Variants of a minibinder against a tRNA sulfurtransferase THUMP domain

The starting design is a helical minibinder of 76 residues that lays its first helix against a helix of the target and the neighbouring loop. The target is the THUMP domain of a probable tRNA sulfurtransferase from Lactococcus lactis subsp. cremoris. All structures and binding outcomes here come from computer models, and none is measured.

Target sequence: AEVSNRLTKVFGIQNFSPSIKVEKSMPIIKKEVVALFKEIYSEGQTFKIATRRADHNFELDSTELNIALGDVVFDNFSYAKVQMKKPDITLRVEIRQDATYLSFED

Starting binder sequence: SPEEEERRQRKILNSILYKLQDPSKNEEKVLEIFRSEPMSAEVIRIVLETMRDQMADPDLSPEDRAAVQELIKALQ

The predicted pose of the binder on its target:
């Protein structure tokens, strides 16, 4: 199991976009975005935030969310650069009725 | 500080780029940024490149095309 899990993890990294369930609170979402970005970001890589709201009652719309979360990345990662076309990292944020779901795609 | 100014410039660029995803909706908000925020030559270049790429898209709607044209004019 331990060896199998390690080998799966290597191949899974090539094809896997983990999804993390997070409370629907802007302070908590910001904290978890930073935590996730710390795990996946290599200095000098480009990124974008791609937000979708299944819950239209959420306090911020998708554009506002993308800007606010990108700003948090700039505050915490000195060399991060936003790039809309073919970024190295897309950080996906989905606001659903029950929770926020975070994932990435490289 | 130079670091604070560079971060400010990245945030300005970020705001503009996301607003340009829907130019007809966000035209006035982008114009206000142009008027109120000093932008570096690099930010201006990236914004102009982005808008010119949008103008080259044959599928750009007439409303979005009109908005992007006005934004280019305002920035030049």
């Amino acid at each position: 199991a331990e060896v199998s899990n390690r080998l799966t993890k290597v191949f899974g990294i090539q094809n896997f976009s983990p999804s993390i369930k997070v409370e629907k609170s802007m302070p908590i979402i910001k904290k978890e975005v930073v935590a996730l970005f710390k795990e996946i970001y290599s200095e000098g890589q480009t990124f974008k935030i791609a937000t979708r709201r299944a819950d239209h009652n959420f306090e911020l719309d998708s554009t506002e969310l993308n800007i606010a979360l990108g700003d948090v990345v700039f505050d915490n990662f000195s060399y991060a650069k936003v790039q809309m076309k073919k970024p190295d990292i897309t950080l996906r944020v989905e606001i659903r009725q029950d929770a926020t779901y975070l994932s990435f795609e490289d | 500080s130079p670091e604070e100014e560079e971060r400010r410039q990245r945030k300005i660029l970020n705001s503009i780029l996301y607003k340009l995803q829907d130019p007809s909706k966000n035209e006035e908000k982008v114009l206000e940024i142009f008027r109120s925020e000093p932008m570096s030559a690099e930010v201006i270049r990236i914004v102009l490149e982005t808008m010119r790429d949008q103008m080259a898209d044959p599928d750009l709607s007439p409303e979005d095309r009109a908005a992007v044209q006005e934004l280019i004019k305002a920035l030049q």

Binder residues Arg7, Arg10, Lys11 and Asn14 gather around target Phe74, with Arg7 and Lys11 also forming salt bridges to target Asp75. Further along helix 1, binder Ser15 meets target Ile67 and binder Leu17 rests on target Met84. Binder Tyr18 lies among target Ile49, Asn66, Ile67 and Met84 and hydrogen-bonds to the Ile49 backbone. Each round mutates the working design, meaning the best one so far, and is compared with it.

Round 1. The predicted affinity of the Lys11Arg + Tyr18Phe + Lys19Leu variant, set against the starting design, comes out far behind. The model cannot place it reliably, so only the old contacts offer clues. Phenylalanine lacks the hydroxyl with which Tyr18 can bond to the backbone of target Ile49, and arginine changes the shape of the charge facing target Asp75. Binder Lys19 only grazes target Thr63 and Ile67. The loss cannot be assigned to any one mutation.

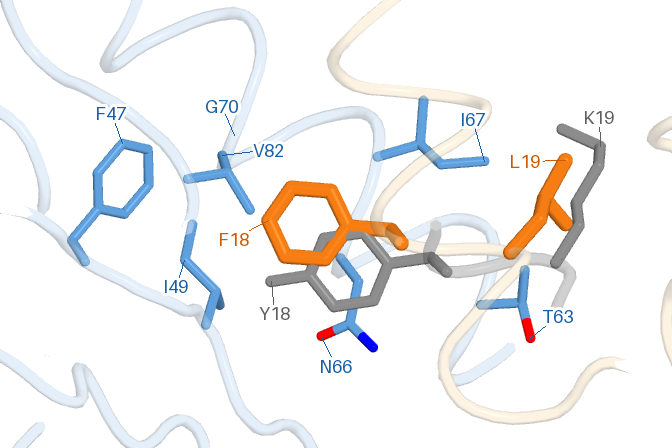
Tyr18Phe and Lys19Leu near target Ile49, Thr63, Asn66 and Ile67, with old side chains in gray, new ones in orange and target residues in blue. In every panel, a dashed line is a polar contact in that particular model; the description keeps to bonds found in a majority of the models.

Round 2. According to the prediction, Asn14Ala makes the binder much better at holding the target. The asparagine, in the middle of the binding face of helix 1, hydrogen-bonds to the backbone of target Ile67 and touches Phe74. Alanine gives up that bond, keeps Phe74 and adds contact with target Val82. A methyl group probably suits this nonpolar spot better than a larger amide that must shed water to fit. This variant becomes the working design.

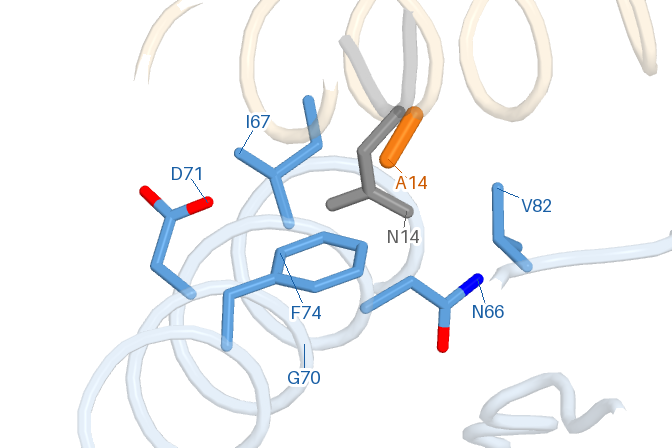
Asn14Ala with target Ile67, Gly70, Phe74 and Val82.

Round 3. When Ser24Ala is introduced, the modelled complex is about as tight as before. The position is in binder helix 2, where neither serine nor alanine makes lasting contact with the target, which fits the neutral result. The working design keeps its serine.

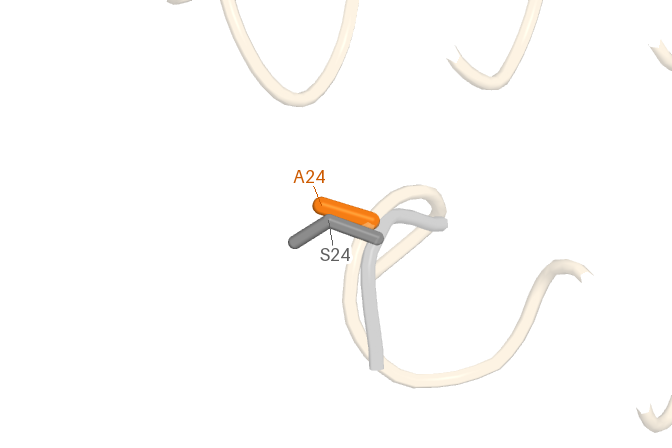
Ser24Ala, with no target residue near enough to be drawn.

Round 4. Following Arg10Leu + Leu17Ala + Asp53Ser, the complex shows severely impaired binding in the prediction, and no dependable bound arrangement emerges. Leucine cannot reproduce the hydrogen bonds from Arg10 to the backbone of target Ser78 and Ala80. Alanine offers less surface to target Met84 than Leu17 does, and serine removes a negative charge from binder helix 3 near target Lys85. Any of these may contribute, and none is kept.

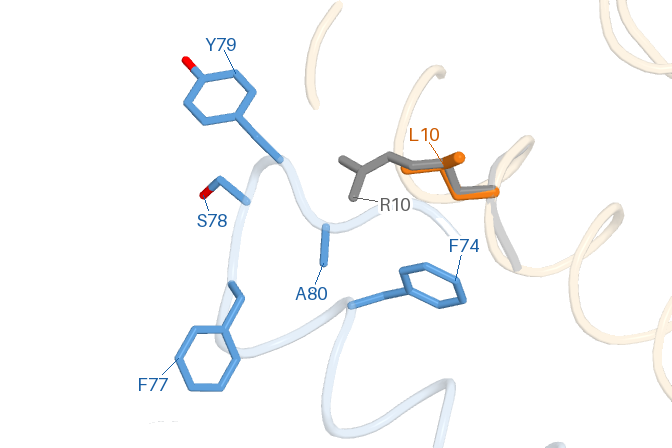
Arg10Leu, overlaid on the earlier design's pose, with target Phe74, Ser78, Tyr79 and Ala80.

Round 5. With Ala14Leu + Gln21Gly + Asp53Gln, the modelled complex seems far more loosely bound, and its geometry is uncertain. Ala14 fits against target Phe74 and Val82, where leucine may be too large. Binder Gln21 only skims target Asn66 and Met84, but glycine could destabilize helix 1, while Asp53Gln removes the charge near target Lys85. The round does not separate these possibilities.

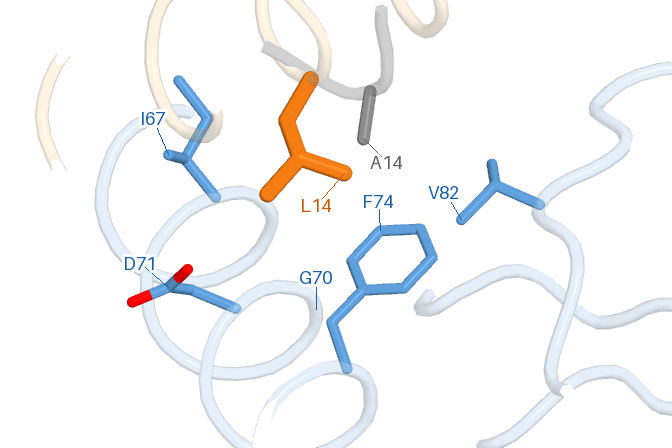
Ala14Leu among target Ile67, Gly70, Asp71, Phe74 and Val82.

Round 6. If Asp53Trp is introduced, the computed verdict for binding is a large impairment. Binder Asp53 has only marginal contact with target Lys85, and the variant has no trustworthy placement, so the contacts do not explain the size of the loss. The aspartate may supply a useful attraction to the lysine, or the bulky indole may obstruct the approach of helix 3.

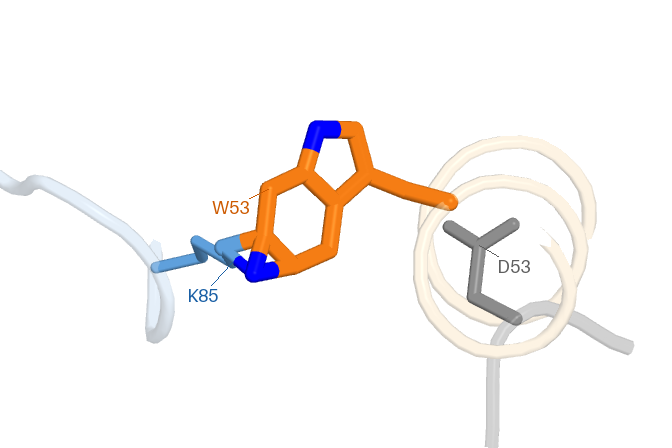
Asp53Trp beside target Lys85.

Round 7. The predicted affinity of the Arg10Leu + Tyr18Val + Lys19Tyr variant comes out far behind that of the working design. The model settles on no clear pose. The new side chains cannot make the bonds from Arg10 to target Ser78 and Ala80 or from Tyr18 to target Ile49, so helix 1 plausibly loses its hold at both ends of the site. Any effect of the ring at position 19, near target Thr63 and Ile67, is hidden by the other mutations.

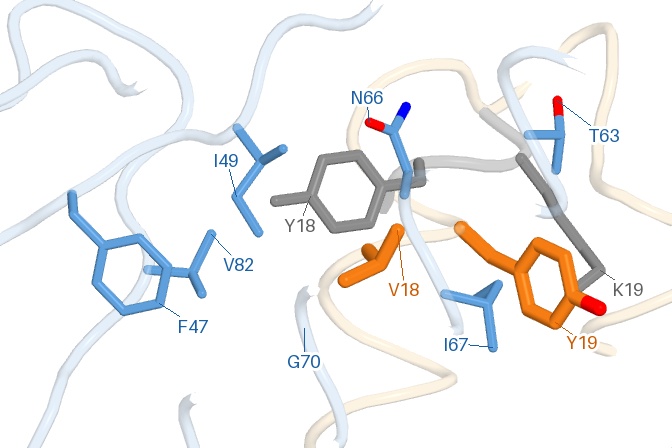
Tyr18Val and Lys19Tyr with target Ile49, Thr63, Asn66 and Ile67.

Round 8. Lys11Tyr is predicted to make the binder much worse at holding the target. Lys11 lies along Asp71 and Phe74 of the target helix and forms a salt bridge with Asp75. The tyrosine's contacts cannot be read with confidence, but a rigid, neutral ring is probably a poor substitute for a flexible cation beside these acidic residues.

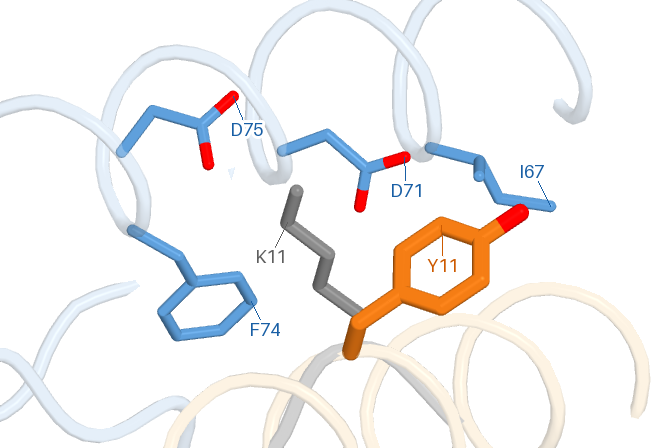
Lys11Tyr, overlaid on the earlier design's pose, with target Asp71, Phe74 and Asp75.

Round 9. When Tyr18Ser is introduced, the complex is expected to be far weaker, and the binder's position becomes unclear. Serine keeps a hydroxyl, but is probably too short to carry it to the strand backbone at target Ile49. It also has no ring to fill the space bordered by target Asn66, Ile67 and Met84. As a lone mutation, it shows how much the predicted interface depends on position 18.

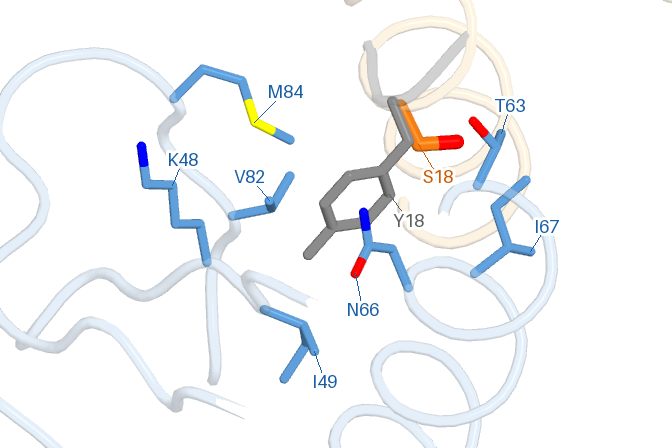
Tyr18Ser, overlaid on the earlier design's pose, with target Ile49, Asn66, Ile67 and Met84.

Round 10. Following Arg10Gln + Tyr18Ile + Lys19Trp, the modelled complex shows impaired binding. Binder Ile18 keeps contact with target Asn66, Ile67 and Met84 and adds Thr63, but loses both the packing and the hydrogen bond at Ile49. Trp19 rests on target Thr63 and Ile67, which the lysine only brushes. Gln10 stays on target Phe74, adds Lys81 and bonds to the backbone of Val82 in place of Ser78 and Ala80, while binder Glu3 comes against target Tyr79. Losing Ile49 may outweigh these gains, although no mutation is isolated. The working design is unchanged.

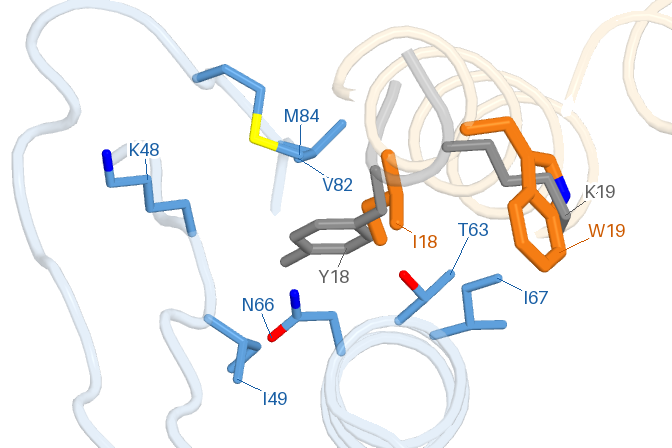
Tyr18Ile and Lys19Trp with target Ile49, Thr63, Asn66, Ile67 and Met84.

Round 11. With Ser15Leu, the complex seems much more loosely bound in the prediction. In the working design, Ser15 of helix 1 is only lightly in touch with target Ile67. Leucine might look a natural partner for that nonpolar residue, yet the variant yields no reliable pose. The contacts leave the cause open, though there may be too little room between the helices.

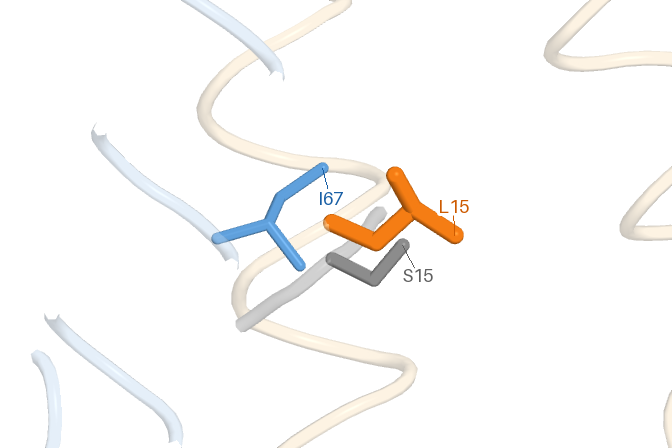
Ser15Leu next to target Ile67.

Round 12. For Lys11His, the predicted verdict is a large impairment of binding. Histidine still lies against target Asp71 and Phe74 and hydrogen-bonds to Asp71 and Asp75. However, the salt bridge is gone, and binder Arg7 no longer rests on target Phe74. Histidine is shorter than lysine and mostly uncharged at neutral pH, so this result, like the one for tyrosine, suggests that hydrogen bonding alone cannot replace lysine's charge and reach.

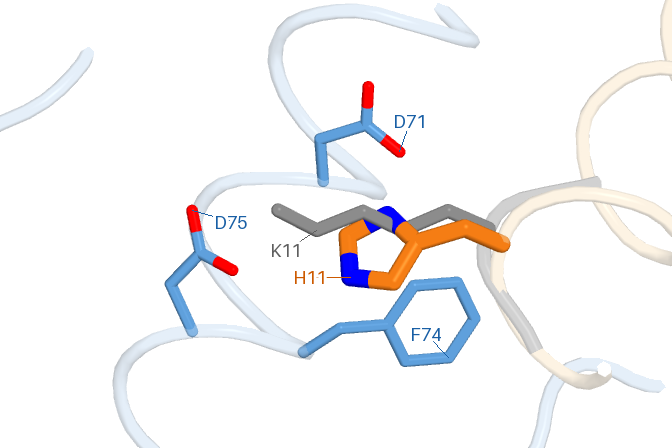
Lys11His with target Asp71, Phe74 and Asp75.

Round 13. Set against the working design, the computed affinity of Lys11Glu + Tyr18His + Asp53Leu comes out far behind. With no credible bound structure, the reasons are inferred from the old contacts. Glutamate would bring a negative charge up to target Asp71 and Asp75, histidine may fall short of target Ile49, and leucine has no charge to offer target Lys85. Their separate shares are unknown.

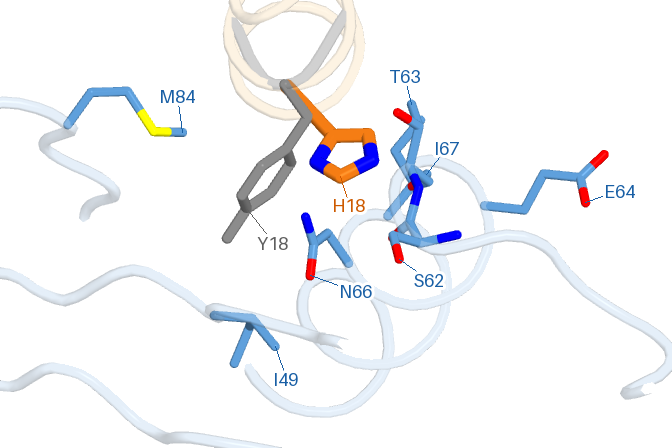
Tyr18His, overlaid on the earlier design's pose, with target Ile49, Thr63, Asn66, Ile67 and Met84.

Round 14. According to the prediction, Tyr18Gln leaves the binder far worse at holding the target. Where the glutamine would sit is unresolved. It can form hydrogen bonds, but lacks the broad, rigid ring that tyrosine sets against target Ile49, Asn66, Ile67 and Met84. Together with Tyr18Ser, this suggests that a polar group alone is not enough here.

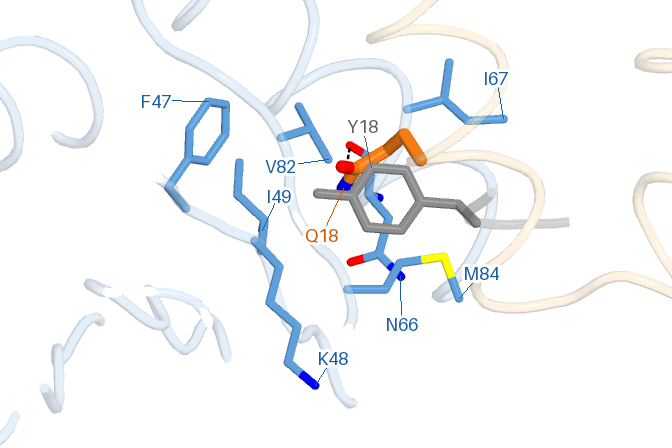
Tyr18Gln among target Ile49, Asn66, Ile67 and Met84.

Round 15. When Arg10Gln + Ser24Ala + Glu32Ala is introduced, the predicted complex is much tighter. As in round 10, Gln10 keeps target Phe74, gains Lys81, and trades the backbone bonds at Ser78 and Ala80 for bonding to the Val82 backbone. Binder Glu3 now hydrogen-bonds to target Ser78 and lies against Tyr79, perhaps because the shorter glutamine leaves it room. Positions 24 and 32, in binder helix 2, have no persistent target contact before or after, and Ser24Ala alone is neutral in round 3. Arg10Gln is thus the likeliest contributor, but an indirect effect of the alanines is not excluded. All three mutations enter the working design.

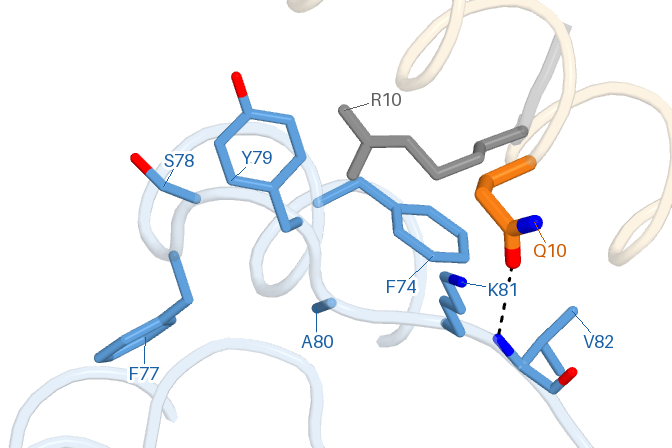
Arg10Gln with target Phe74, Ser78, Tyr79, Ala80, Lys81 and Val82.

Round 16. With Lys19Met + Pro38Lys + Ala56Glu, the modelled complex seems about as tightly bound. Met19 settles against target Ile67, where lysine only grazes Thr63 and Ile67. Binder positions 38, in a loop, and 56, in helix 3, have no sustained target contact in either form. The added packing brings no evident net benefit, and the mutations are not carried forward.

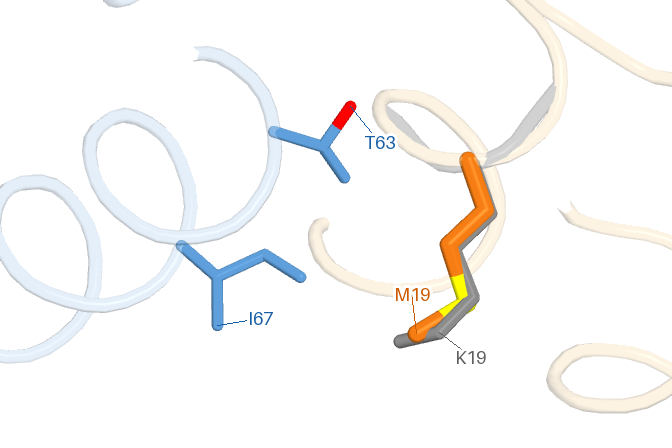
Lys19Met beside target Thr63 and Ile67.

The best design overall carries Arg10Gln + Asn14Ala + Ser24Ala + Glu32Ala. It is predicted to bind far better than the starting design, and its interface is modelled with confidence.

Final binder sequence: SPEEEERRQQKILASILYKLQDPAKNEEKVLAIFRSEPMSAEVIRIVLETMRDQMADPDLSPEDRAAVQELIKALQ

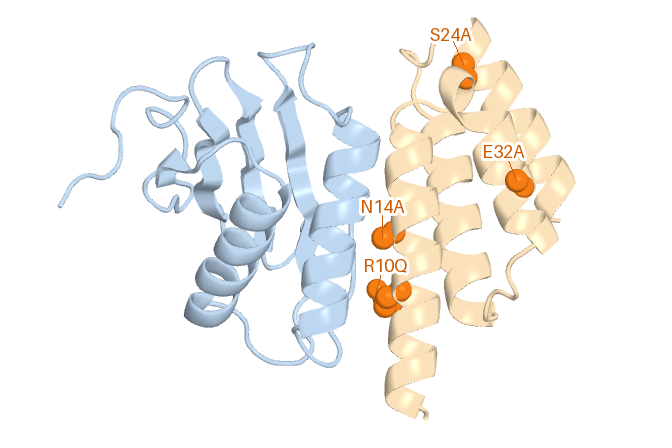
The whole final complex, with the target in pale blue, the binder in pale orange and the side chains that differ from the start as orange spheres.

Against this target, the predictions favor a helix that surrounds target Phe74 and fits closely against the adjoining loop. Binder position 14 does best with a small, nonpolar alanine, which joins binder Leu13 on target Val82. Glutamine at position 10, tested only in combination, bonds to the loop backbone, while binder Glu3 engages target Ser78 and Tyr79, and binder Arg7 lies on target Phe74 and bonds to its backbone. Position 11 favors lysine, for its salt bridge to target Asp75. Position 18 favors tyrosine, which combines ring packing with a hydrogen bond to target Ile49 and shares target Met84 with binder Leu17. Outside helix 1, binder Lys25 and Asp53 form salt bridges with target Asp61 and Lys85, respectively.

The predictions disfavor tyrosine or histidine at binder position 11, serine or glutamine at 18, leucine at 15 and tryptophan at 53. The last two show that a residue with little contact is not necessarily free to change. Leucine at 10 or 14 is also suspect, though only on the evidence of combined mutations. The changes tried at 24, 32, 38 and 56, which make no steady contact with the target, appear to be tolerated.